# Shaping a Minibinder on a GST N-terminal Domain-Containing Protein

The surface covered by the binder, on a GST N-terminal domain-containing protein, combined a phenylalanine- and proline-bearing stretch near the target's C-terminus, several helices presenting hydrophobic and basic side chains, and loops with exposed backbone. The binder was a helical minibinder of 64 residues.

Target sequence: MIQIVGRQSSHYTRLVRLFAHELGLAYELVPIHALLSDDPAVFAGNPALKLPALRDGDAVVWGSGNACRWLARRAGAEAGVAWPEDARSPLAMNAHELVAHAMAVQVEVVFHEFVAKRPPDAASHKRRASLMNTLAWLDAQLATVRAELPAARLRWLEAALFCLLEHLPFRNPVDMRPWPRLRAFVAEWGARPSALATPYVFDPPPAAA

Starting binder sequence: SIYDLFLRVKDDSTEDEIRRIFREIRRDMIRNGEDLSLLPELYELFKRDPAAFREYAKNQAVGD

All structures and outcomes here were computed from structure predictions, and none was measured in an assay. Each design was made from, and compared with, the best one so far, called the template. Edits always refer to binder residues.

## 1. Phe6Ala

Phe6, in the binder's first helix, lay against the target's Phe202. Its replacement by alanine was predicted to be very harmful, and the starting design remained the template.

No reliable binding pose emerged. A methyl group cannot fill the space of a phenyl ring, so the edit probably removed support for Phe202, for the binder's own fold, or for both.

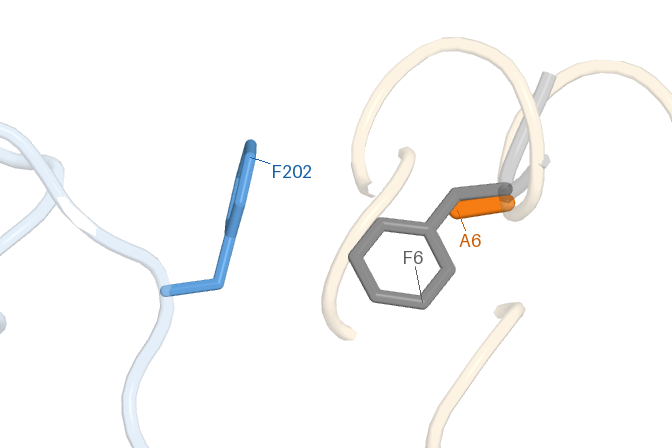
Phe6Ala beside the target's Phe202, with the old side chain in gray, the new one in orange and target residues in blue. In every panel, a dashed line is a polar contact in that particular model; the text follows the consensus of the predictions, so the two can differ.

## 2. Lys58Arg/Ala61Leu

Both positions were in the fourth helix. Lys58 rested on the target's Leu36, and the backbone of Ala61 formed a hydrogen bond with the target's Arg171. The pair was predicted to be helpful, and this design became the template.

Arg58 stayed on Leu36, while Leu61 kept the backbone bond and reached the target's Val115. The binder's Tyr3 also gained a hydrogen bond to the Arg171 backbone. The added hydrophobic contact was a plausible source of the gain, although this design did not separate the edits.

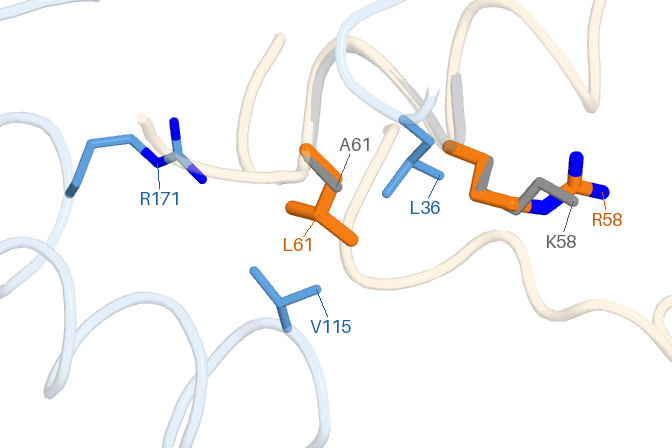
Lys58Arg and Ala61Leu with the target's Leu36, Val115 and Arg171.

## 3. Ile2Thr/Leu38Gly

Ile2 in the first helix and Leu38 in the third both touched the target's Phe202, and Leu38 also met Pro204. Together the edits were predicted to be strongly harmful, so neither was kept.

Thr2 only grazed Phe202, and Gly38 made no lasting contact. New polar interactions elsewhere, including a salt bridge from the binder's Asp64 to the target's Arg7, did not compensate. Thinning the hydrophobic cover around Phe202 was the likely cost, and glycine may also have loosened the helix.

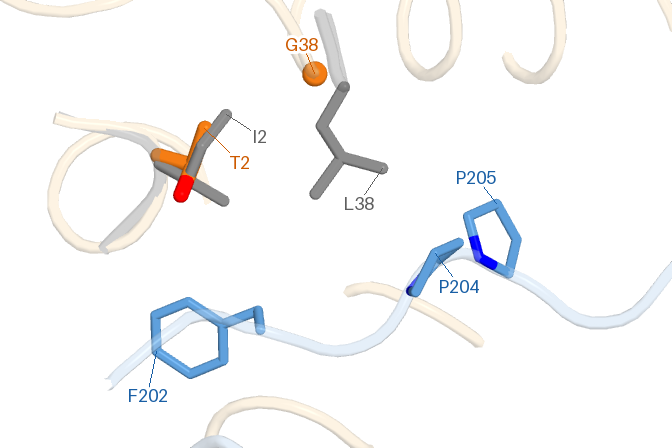
Ile2Thr and Leu38Gly with the target's Phe202, Pro204 and Pro205.

## 4. Ile2Met/Leu61His

Ile2 contacted the target's Phe202, while Leu61 lay on Val115 and bonded through its backbone to Arg171. This combination was predicted to be very harmful and was discarded.

Both new residues retained those partners, but the binder lost hydrogen bonds from Tyr3, Leu7 and Val62, while gaining one from Gln60. Flexible methionine or polar histidine may have seated the binder differently; the contacts did not show which mattered.

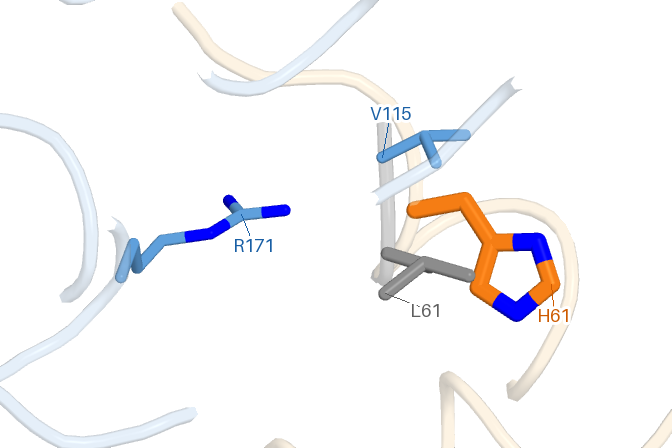
Leu61His with the target's Val115 and Arg171.

## 5. Tyr3Val/Glu41Asp

Tyr3, in the first helix, spanned the target's Phe114, Phe170, Arg171 and Phe202 and hydrogen-bonded to the Arg171 backbone. Glu41, in the third, touched Pro205. The edits were predicted to be harmful, leaving the template unchanged.

Asp41 still met Pro205, but Val3 reached only Phe202, and the binder's Leu7 lost its hold on Phe114 and Lys117. Valine has neither the reach nor the hydroxyl of tyrosine, which made position 3 the likelier, though unproven, cause.

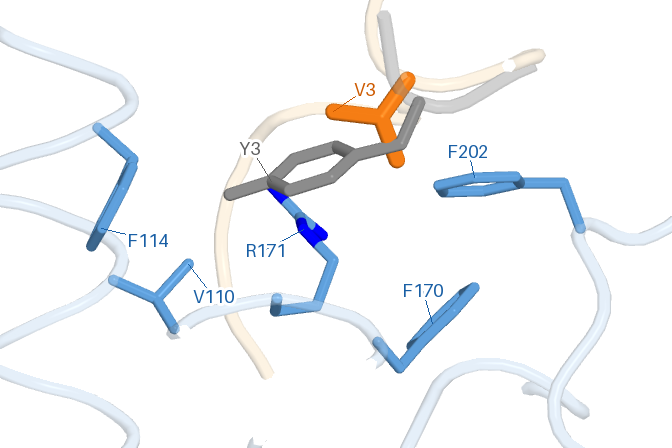
Tyr3Val with the target's Val110, Phe114, Phe170, Arg171 and Phe202.

## 6. Leu45Arg/Asn59Leu

Leu45, in the third helix, sat against the target's Pro205. Asn59, in the fourth, touched the target's His33, Ala34 and Leu36, hydrogen-bonded to the backbone of Leu35 and Leu36, and bonded through its own backbone to Arg7. Predicted to be severely harmful, the pair was dropped.

The complex could not be modelled with confidence. Either edit could have been responsible: arginine brought charge to a nonpolar contact, and leucine lacked an amide for bonding to the loop.

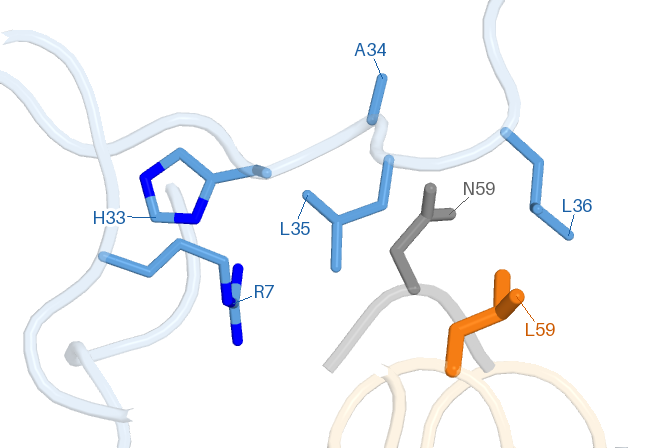
Asn59Leu with the target's Arg7, His33, Ala34, Leu35 and Leu36.

## 7. Asn59Gly

This edit removed the side chain that Asn59 placed against the target loop from His33 to Leu36. It was predicted to be harmful and was not retained.

Only the backbone bond to the target's Arg7 survived, and the binder's Arg58 also left Leu36. The side chain at position 59 therefore seemed to fasten this end of the helix to the loop.

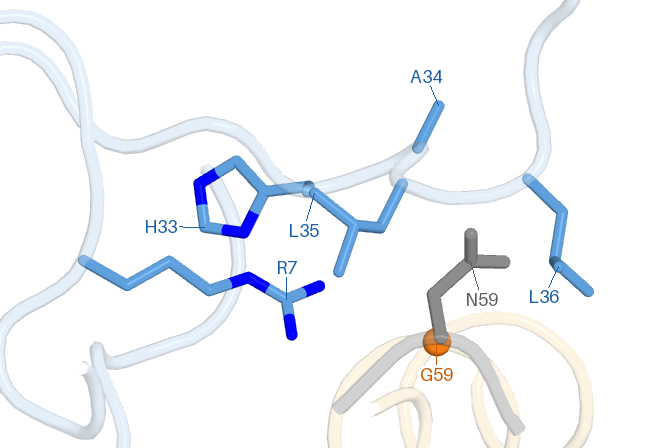
Asn59Gly with the target's Arg7 and its loop from His33 to Leu36.

## 8. Gly63Asp

Gly63, in the binder's C-terminal tail, only brushed the target's Arg7, Leu35 and Arg171. Aspartate here was predicted to be helpful and entered the template.

Asp63 made light contacts with the target's Ser9, Ser10, Leu35, Val107, Val110, His167 and Arg171, and its neighbour Asp64 settled against Leu35 and Lys50. A negative charge may have suited these partly basic surroundings, or losing glycine may have steadied the tail. Asp63 itself showed no salt bridge.

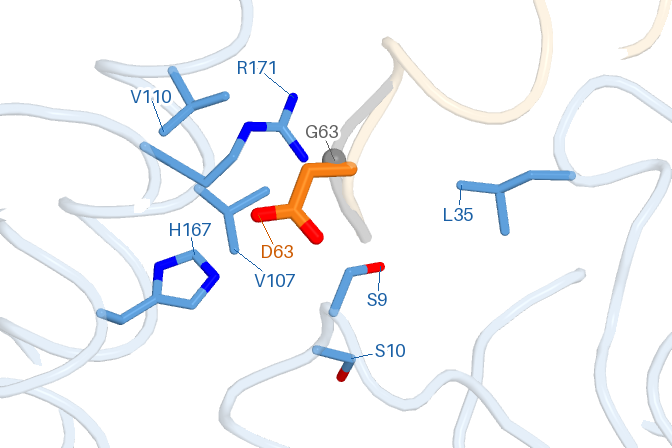
Gly63Asp with the target's Ser9, Ser10, Leu35, Val107, Val110, His167 and Arg171.

## 9. Arg58Ser

Arg58 leaned on the target's Leu36. Shortening it to serine was predicted to be harmless but brought no gain, so arginine stayed.

Ser58 had no persistent target contact, and the binder's Asn59 lost its contact with Ala34 and its bond to Leu36. A long side chain at 58 was apparently dispensable, which pointed indirectly to Leu61 as the useful edit in design 2.

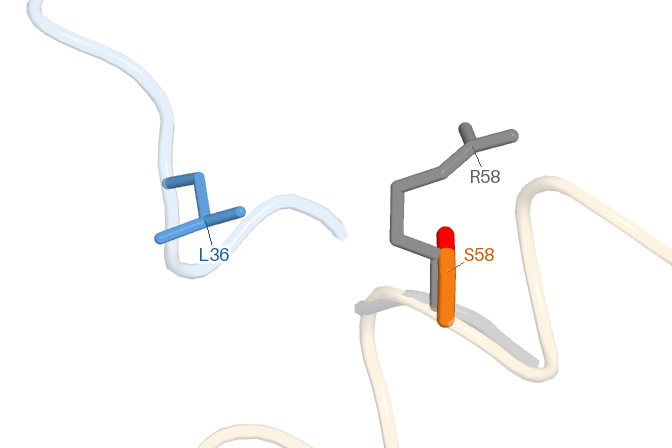
Arg58Ser with the target's Leu36.

## 10. Lys10Gln/Asn59Gln

The binder's Lys10, in a loop, had no regular partner on the target. Asn59 touched the target's His33 and Ala34 and made hydrogen bonds with Arg7, Leu35 and Leu36. The two edits were predicted to be helpful, and both were carried forward.

Gln59 preserved those bonds and lay on Ala34 and Leu36, giving up His33, while Arg58 moved off Leu36. Gln10 came into slight contact with the target's Lys117. The longer amide may have fitted the loop better, or removing a positive charge near Lys117 may have eased repulsion.

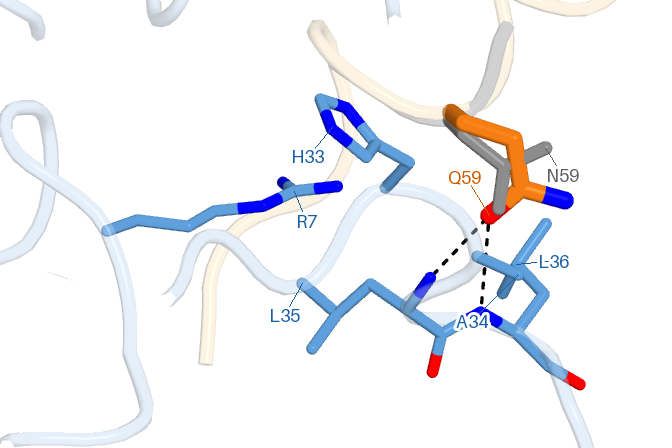
Asn59Gln with the target's Arg7, His33, Ala34, Leu35 and Leu36.

## 11. Leu42Asp/Leu45Tyr

These two leucines, a turn apart in the third helix, both met the target's Pro205. Changing them together was predicted to be highly harmful, and the template kept both.

Asp42 scarcely reached Pro205, whereas Tyr45 stayed on it. The binder's Leu38 shifted from Phe202 to Val201, and Tyr56 lost Pro204, although Arg48 gained a bond to the Pro206 backbone. A carboxylate beside the nonpolar proline ring, a bulkier neighbour, or both probably displaced this stretch of the target.

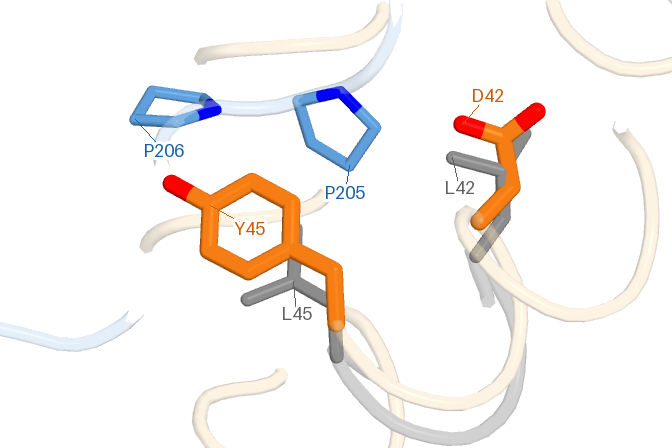
Leu42Asp and Leu45Tyr with the target's Pro205 and Pro206.

## 12. Phe6Tyr

This edit added a hydroxyl to the ring that rested on the target's Phe202. The change was predicted to be harmful, and phenylalanine was retained.

Tyr6 still touched Phe202, and the binder's Tyr3 and Tyr56 even gained contacts, so the contacts did not explain the loss. Together with the alanine result, it suggested a site that needed bulk but had little room for a polar group.

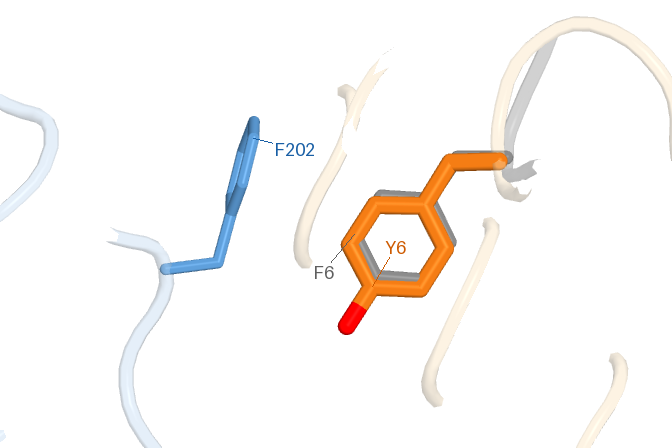
Phe6Tyr with the target's Phe202.

## 13. Leu61Asn

Leu61 contacted the target's Val115 with its side chain and Arg171 with its backbone. Asparagine was predicted to be harmful and was rejected.

The backbone bond persisted, but the Val115 contact disappeared. This single edit supported a hydrophobic role for position 61, consistent with the earlier designs carrying alanine and histidine there.

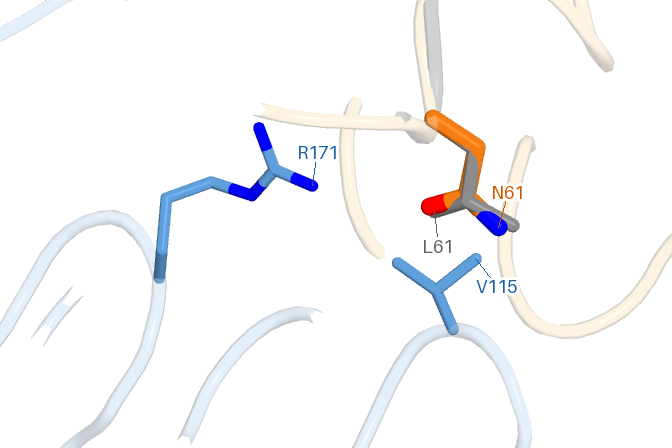
Leu61Asn with the target's Val115 and Arg171.

## 14. Glu41Ala

Glu41 bordered the target's Pro205. Trimming it to alanine was predicted to be harmless; with no advantage, it was not adopted.

Ala41 still touched the proline, so the contact probably needed only the base of the side chain. This also strengthened the suspicion that Tyr3Val had caused the loss in design 5.

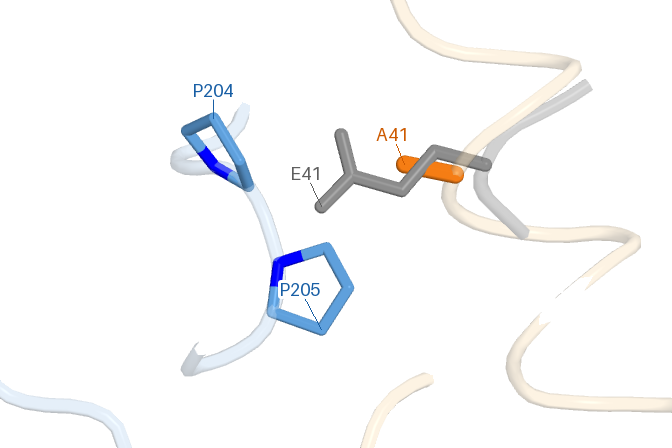
Glu41Ala with the target's Pro204 and Pro205.

## 15. Pro40Arg

Pro40, in the third helix, made no sustained contact with the target. Its exchange for arginine was predicted to be helpful, and the edit joined the template.

Arg40 likewise stayed clear of the target, and the only new contact was between the binder's Tyr3 and the target's Phe170. Any benefit was presumably indirect, perhaps from restoring the backbone hydrogen-bond donor that proline lacks in a helix.

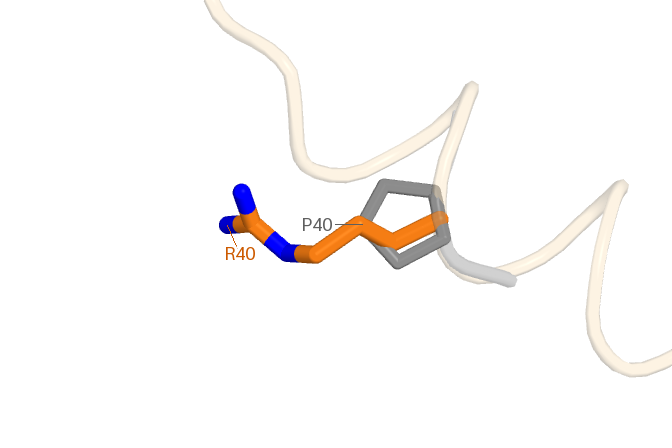
Pro40Arg, with no target residue close enough to be drawn.

## The resulting binder and what the target favored

Design 15 was the best overall, carrying Lys10Gln/Pro40Arg/Lys58Arg/Asn59Gln/Ala61Leu/Gly63Asp. It was predicted to be a large improvement on the start, with a confidently modelled interface that included a salt bridge from its Asp64 to the target's Lys50.

Final binder sequence: SIYDLFLRVQDDSTEDEIRRIFREIRRDMIRNGEDLSLLRELYELFKRDPAAFREYARQQLVDD

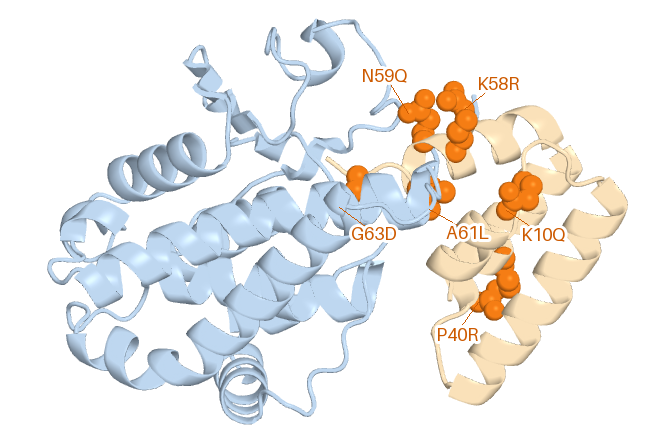
The final complex, with the target in pale blue, the binder in pale orange and side chains that differ from the start as orange spheres.

The predictions favored a hydrophobic enclosure of the target's Phe202, Pro204 and Pro205, supplied by the binder's Ile2, Phe6, Leu38, Leu42 and Leu45, with Tyr56 alongside. Phenylalanine was preferred at 6 over both alanine and tyrosine; the evidence for Ile2 and the three leucines came only from paired edits, and Tyr56 was never varied. Tyrosine at 3, also tested only in a pair, appeared to suit the target's aromatic cluster and the Arg171 backbone.

Toward the binder's C-terminus, the predictions favored an amide at 59 for the backbone of the target's Leu35 and Leu36, leucine at 61 for Val115, and aspartate over glycine at 63. Positions 41 and 58 tolerated small residues, and position 40 did better with arginine than with proline. The changes to avoid, by these predictions, were shrinking or adding polarity to the side chains around Phe202 and Pro205, other than at 41, removing the amide at 59, and placing a polar residue against Val115.